Mutating a minibinder against an SCP2 domain-containing protein

A phenylalanine on an exposed strand marks the binding site of this SCP2 domain-containing protein from Betaproteobacteria, meeting both a strand and a helix of an 80-residue minibinder. Every structure and binding outcome described here is computed, and none is measured.

Target: MRTDESTWRQVLAAMPAGDVEVSEALAVAFVGSDDFKAKSGSAWLWWPGGPGRPARRCDWNGFFPADWGMLMVMSEAALETVCAEGDSCMAGLVRRGKIMPFLLQQRDALEAAGILDFIEALELATPKH

Starting binder: MAREVRLSLAELRALAEARRRREGREEPPLPPSDDDPFSVVLTITPDGRSYLTVEGPLSKEAQEILRELMLMMIERARRR

The two are predicted to dock like this:
């Protein structure tokens, strides 16, 4: 069963919008696991540090742009669960390996971009140093 | 009690080569990297979760190696 574009937009539209005006915000990028394995497809972008930013889709070519702070690889089942239960279930999905998070920047950059609170909500920690 | 393991680009390249040998694939050596400051910190929690943090610049070659590690981590997590 494939998750369509409207489902992605619904999930990302429900993510909290930051109150911070950030000129060099970093994105949290969501990529489906099938697209990740194929090294191509769609990436869905959310900027926690940007006020009221809408969901944005871009073509993904298998590389990680420099303005990505974090990558979330989600199975189709995980996306369906988030759609049904809301974003509060993501920490549990990460714990069960259904969402795989990858931090693409160090703590200082993630904090400045407003991503650190999201990371902590997933029950993750940045490395010490 | 989470553990952190820091892996340099050279260590990641060696892991990728070792994995390819175990899988019976014979592929050309990866090109040399000019970027020694790149590293990855792998975090492993007591409940078995794994995730990583990138430190340093993501050259094209570093990204190719990192993607292979990420894919391996994704496949392993699905088996739980």
């Amino acid at each position: 069963m494939r998750t369509d574009e409207s489902t992605w937009r619904q999930v990302l539209a429900a993510m909290p919008a930051g109150d911070v005006e950030v000129s060099e915000a970093l994105a949290v990028a969501f990529v489906g696991s099938d697209d990740f394995k194929a090294k191509s497809g769609s990436a869905w972008l959310w900027w926690p540090g940007g006020p009221g930013r809408p969901a944005r889709r871009c073509d993904w070519n298998g590389f990680f742009p420099a303005d990505w702070g974090m990558l979330m690889v989600m199975s189709e089942a995980a996306l369906e669960t988030v759609c049904a239960e809301g974003d509060s279930c993501m920490a549990g999905l990460v714990r069960r390996g259904k969402i795989m998070p990858f931090l693409l920047q160090q703590r200082d950059a993630l904090e400045a971009a407003g991503i650190l609170d999201f990371i902590e909500a997933l029950e993750l920690a940045t490395p010490k140093h | 009690m989470a553990r952190e393991v820091r892996l340099s680009l050279a260590e990641l390249r060696a892991l990728a080569e070792a994995r390819r040998r175990r899988e019976g694939r014979e592929e050309p050596p990866l090109p040399p990297s000019d970027d020694d400051p790149f590293s990855v910190v792998l975090t492993i929690t007591p409940d078995g979760r794994s995730y990583l943090t990138v430190e340093g610049p993501l050259s094209k070659e570093a990204q190719e190696i990192l993607r292979e590690l990420m894919l391996m981590m994704i496949e392993r997590a699905r088996r739980r």

That phenylalanine is target F102. Binder strand 3 pairs with the backbone of neighbouring target L103, while binder helix 2 lies across target F36, F63, F64, M100 and F102. The binder's sheet also meets the target's tail around P127. Each mutant is built on, and compared with, the working design, meaning the best binder so far.

1. D47E alters a loop residue that grazes target R95, and V54S replaces a strand 3 valine resting on target L104. The mutant comes out behind in the prediction. E47 has no lasting contact, while S54 keeps the strand pairing and hydrogen bonds to the target L104 backbone. Lost hydrophobic packing is a plausible cost, though neither mutation is tested alone.

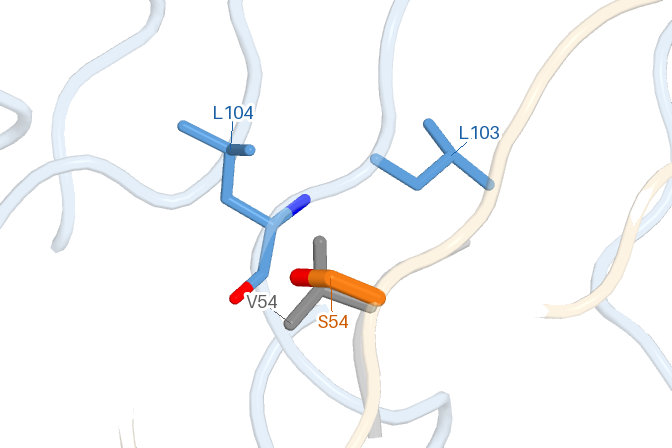
V54S beside target L103 and L104, with the old side chain gray, the new one orange and target residues blue. In every panel, a dashed line is a polar contact in that particular model; the text goes by what most predictions agree on, which may be fewer bonds.

2. Y51T removes a strand 3 tyrosine that touches target P101 and L124 and hydrogen bonds to the target A125 backbone. Predicted binding is stronger, and this becomes the working design. T51 lies against target L103, and binder T43 now reaches target A125. A smaller side chain probably lets the target's tail settle against the sheet.

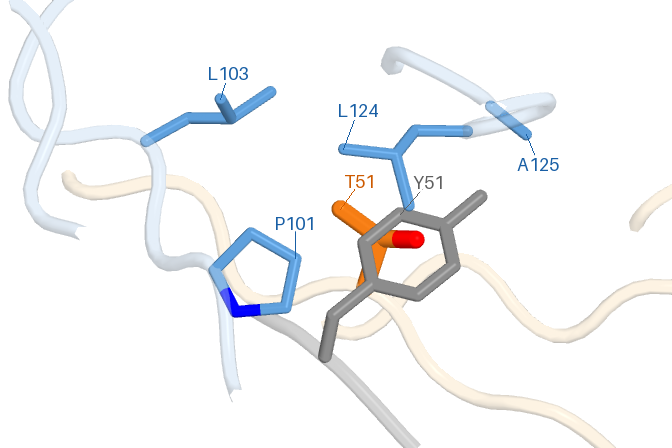
Y51T among target P101, L103, L124 and A125.

3. K60F, E64S and R78E all fall in helix 2, where K60 leans on target F63, E64 brushes it, and R78 now has no steady partner. Together they are predicted to be tolerated, without gain, and are not kept. F60 stays on target F63 and E78 forms a salt bridge with target K37. Binder L71 and A77 lose target F36 and M100 respectively, which may offset that bridge.

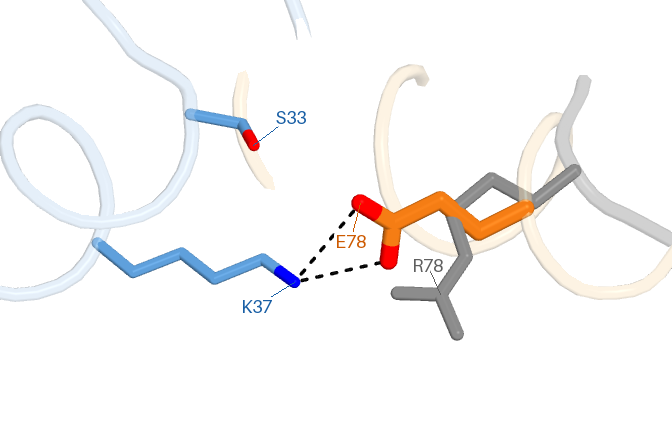
R78E with target S33 and K37.

4. E4H, E26T and T51V come together. In strand 1, E4 touches target P127 and hydrogen bonds to the target K128 backbone; E26 is off the interface, and T51 meets target L103. Predicted binding is essentially unchanged, so the working design stands. H4 keeps only the proline contact, V51 packs as threonine does, and binder L58 gains target F64. Neither that hydrogen bond nor the threonine hydroxyl appears essential.

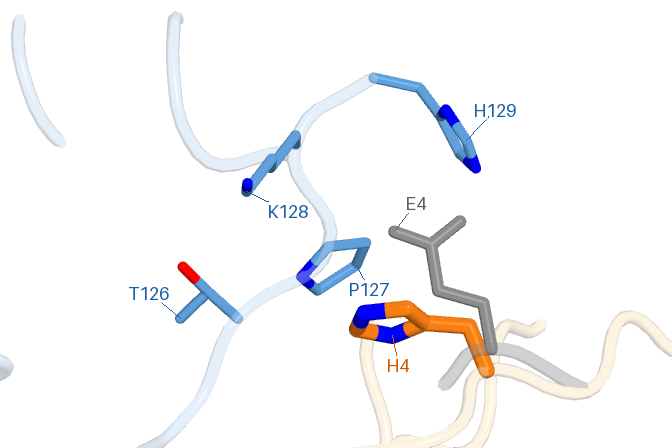
E4H beside target T126, P127, K128 and H129.

5. M70N replaces a helix 2 methionine nestled among target F36, F64, L71 and F102. This mutant is expected to be a much weaker binder. N70 sits against target F36, V73, M100 and F102, while binder M73 loses target F102 and binder I74 loses target F36. Burying a polar amide among hydrophobic groups is probably costly, and new contacts elsewhere do not compensate.

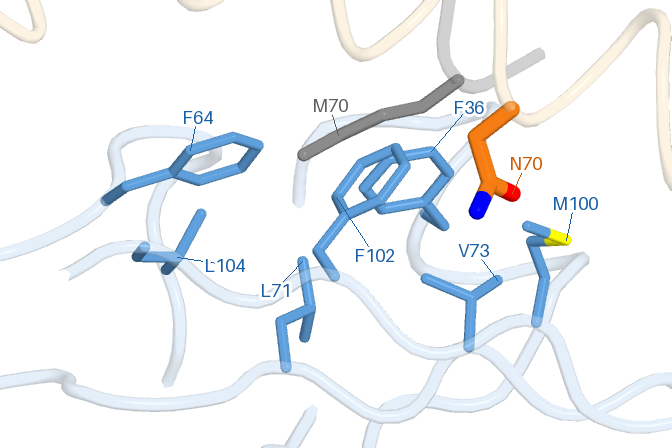
M70N among target F36, F64, L71, V73, M100 and F102.

6. E4Y and K60E change residues lying on target P127 and F63 respectively. The prediction is level with the working design, which is retained. Y4 spans target T126 and P127, and E60 still touches target F63. Binder L58 gains target F64 as binder T51 loses target L103. Both mutated positions seem permissive.

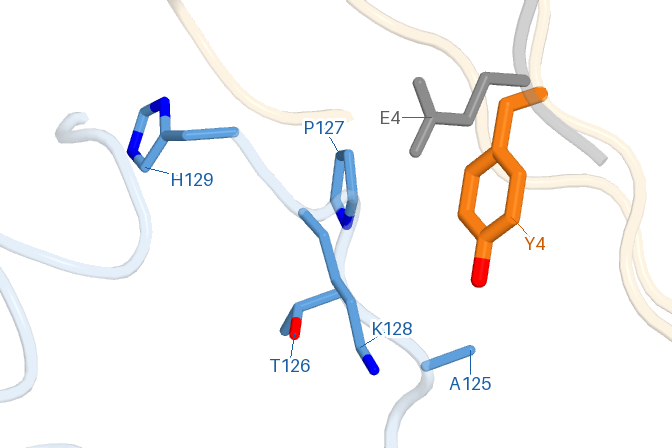
E4Y along target A125 to H129.

7. A2R, E55K and A77L alter a free loop residue, a strand 3 glutamate hydrogen bonded to target Q106, and a helix 2 alanine on target M100. The combination is predicted to be damaging. R2 bonds to the target T126 backbone and L77 adds target G97, but K55 touches target Q106 without the hydrogen bond. That loss, or crowding by the leucine, could be responsible.

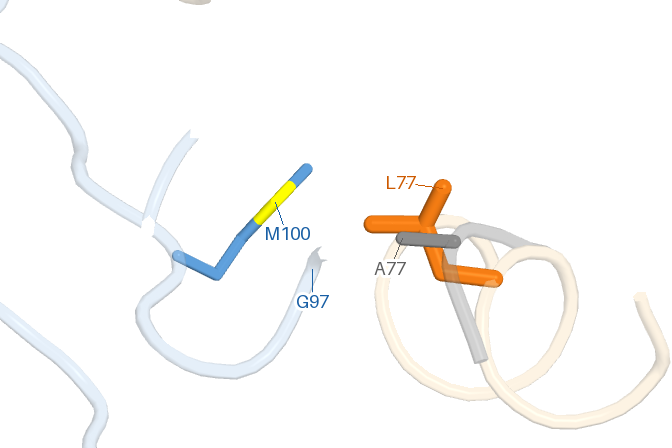
A77L with target G97 and M100.

8. T51E changes the threonine resting on target L103. It is predicted to be tolerated but no better, so threonine stays. E51 reaches target L124 and A125 much as tyrosine does, while binder V41 and T53 lose target P127. One set of tail contacts seems to be traded for another.

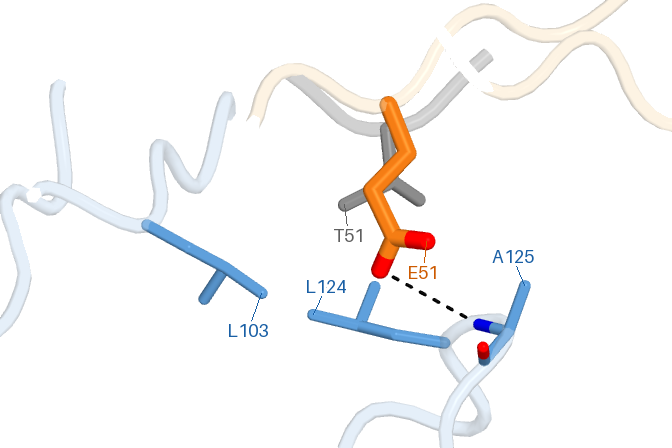
T51E with target L103, L124 and A125.

9. L71K replaces a binder helix 2 leucine lying against target F36 and K37. Predicted binding hardly moves, and leucine is retained. K71 keeps target F36, and binder R80 gains a hydrogen bond to the target R95 backbone. Lysine's hydrocarbon stem can presumably stand in for leucine here.

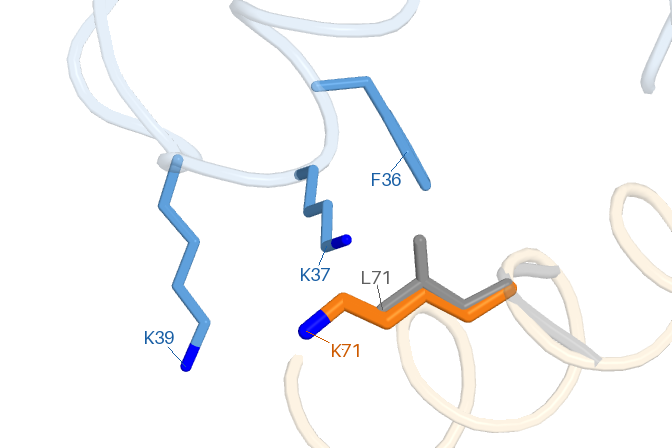
Binder L71K beside target F36, K37 and K39.

10. E55D, R67W and M73A affect the glutamate bonded to target Q106, a helix 2 arginine spanning target F36, K39, G62 and F64, and a methionine on target F102. The mutant comes out even in the prediction and is set aside. D55 loses the hydrogen bond and A73 only skims the surface, while W67 covers target F36, K37, K39 and F64 and bonds to the F36 backbone. Gains and losses may cancel.

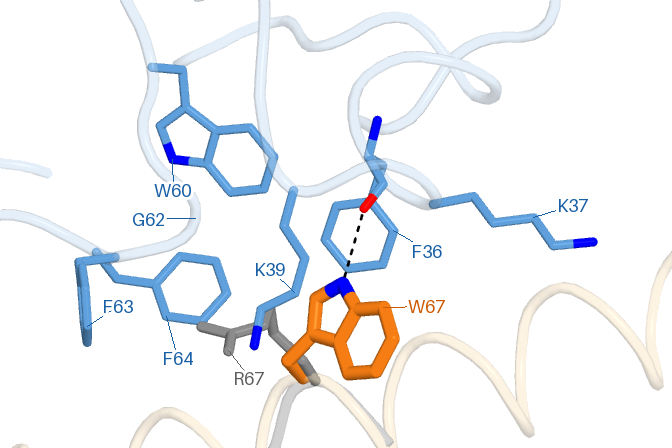
R67W among target F36, K37, K39, G62, F63 and F64.

11. E4H returns with E64R, changing the glutamates beside target P127 and F63 respectively. Predicted binding is about the same, and neither is kept. H4 again holds the proline without the hydrogen bond to target K128, and R64 finds no stable partner. Neither negative charge appears necessary.

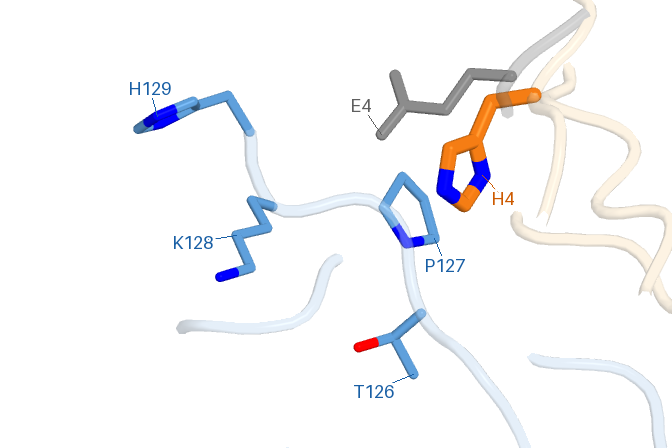
E4H with target T126 to H129.

12. E64I, E75D and R78E change helix 2 residues whose only contact is a glancing one between E64 and target F63. The set is predicted to be advantageous and enters the working design. I64 packs against target F63, D75 grazes target K37, and E78 forms a salt bridge with that lysine. Binder R67 also no longer sits close to the like charge of target K39. Packing and electrostatics may both help, but the same bridge brings no net gain in mutant 3, so it cannot take sole credit.

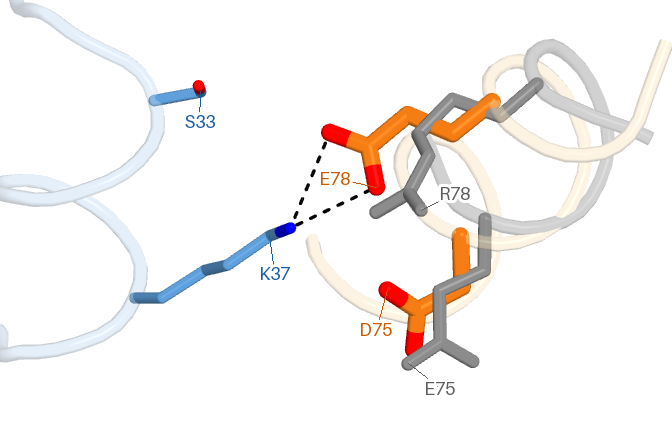
R78E and E75D with target S33 and K37.

13. D34K and F38L alter binder loop residues that have no sustained contact with the target. The mutant comes out ahead in the prediction, and both mutations are carried forward. Neither new residue engages the target, so the contacts do not explain the gain.

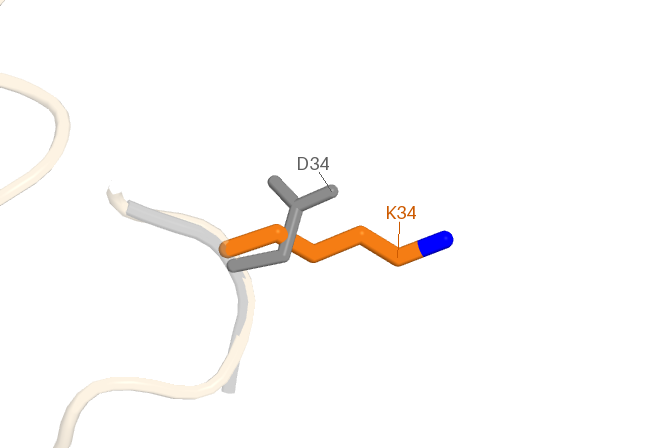
D34K, with no target residue near enough to draw.

14. E4P replaces the strand 1 glutamate that meets target P127 and K128. Predicted binding is weaker. P4 makes no steady contact, and binder T43 loses target A125. Since histidine and tyrosine are accommodated here, the likely problem is proline's constrained backbone and missing amide hydrogen, both ill suited to a strand.

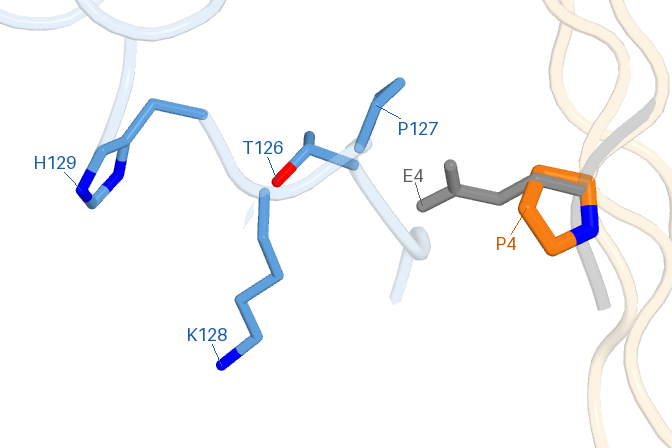
E4P beside target T126 to H129.

15. L52F enlarges the strand 3 leucine that rests on target F102 and pairs with the target L103 backbone. The result is expected to be a weaker binder. F52 keeps both interactions, so the contacts offer no explanation; perhaps the rigid ring fits less comfortably.

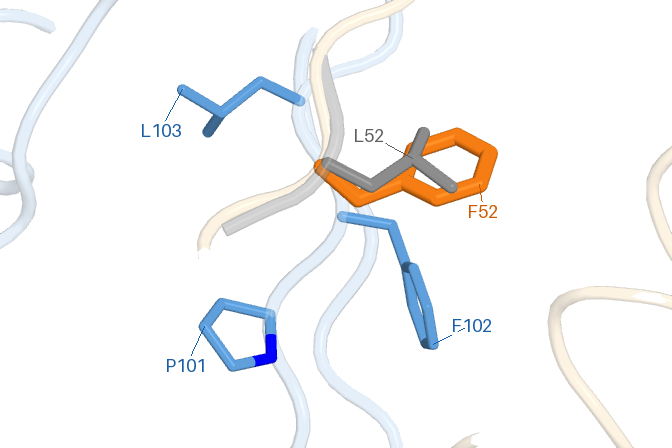
L52F with target P101, F102 and L103.

16. R49K, L52D and R80E change that same leucine and two arginines. In strand 3, R49 touches target R95 and bonds to the target E123 backbone, while terminal R80 bonds to the target R96 backbone. The set is predicted to be severely damaging. K49 bonds to the target R95 backbone instead, E80 disengages, and D52 keeps the strand pairing. A carboxylate against target F102 is the likeliest cause, although the arginine losses may contribute.

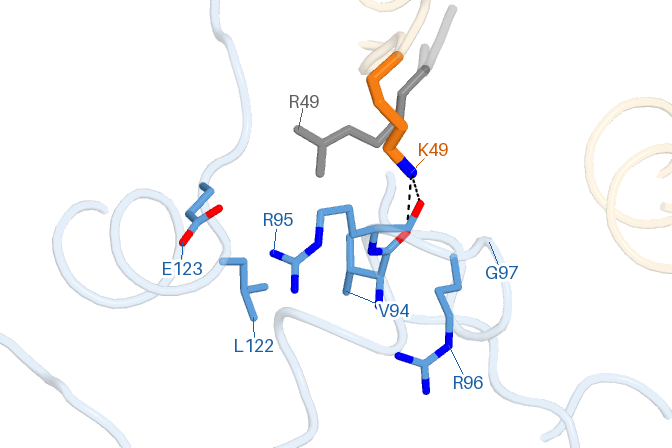
R49K near target V94 to G97, L122 and E123.

17. R49Q, G56F and I74V alter the arginine on target R95, a loop glycine brushing target Q106, and a helix 2 isoleucine among target F36, V73, M100 and F102. This mutant falls behind in the prediction. Q49 retains only slight contact, F56 has no steady partner, and V74 meets the same residues with less bulk. Looser packing or lost glycine flexibility may outweigh a new salt bridge between binder D75 and target K37.

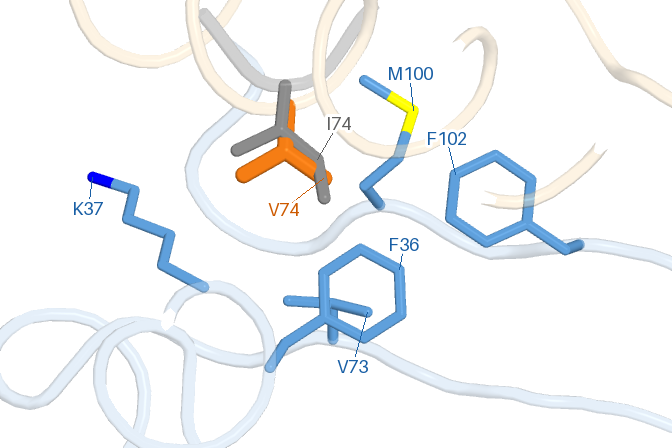
I74V among target F36, K37, V73, M100 and F102.

The best design overall is mutant 13, carrying D34K, F38L, Y51T, E64I, E75D and R78E. Its interface is confidently modelled, and it is expected to be a much stronger binder than the starting design.

Final binder: MAREVRLSLAELRALAEARRRREGREEPPLPPSKDDPLSVVLTITPDGRSTLTVEGPLSKEAQIILRELMLMMIDRAERR

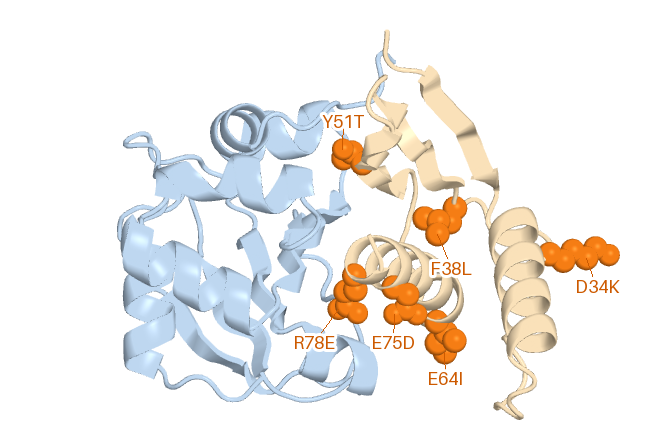
The final complex, with the target pale blue, the binder pale orange and side chains that differ from the start as orange spheres.

Against this target, the predictions favor a strand paired with target L103 through binder L52 and V54, alongside a helix that covers the aromatic patch around target F102 with hydrophobic side chains, notably binder M70 and I74. On the binder, they prefer leucine to phenylalanine at 52 and something smaller than tyrosine at 51. They also favor, as a set, a hydrophobic residue at 64 facing target F63 and acidic residues at 75 and 78 facing target K37. Binder positions 4, 60 and 71 accept varied side chains, and the loop pair K34 and L38 helps for no evident reason. The predictions argue against a small polar residue at 70 and proline at 4 and, less certainly because those mutations come with others, against polar residues at 52 or 54 and the loss of binder R49.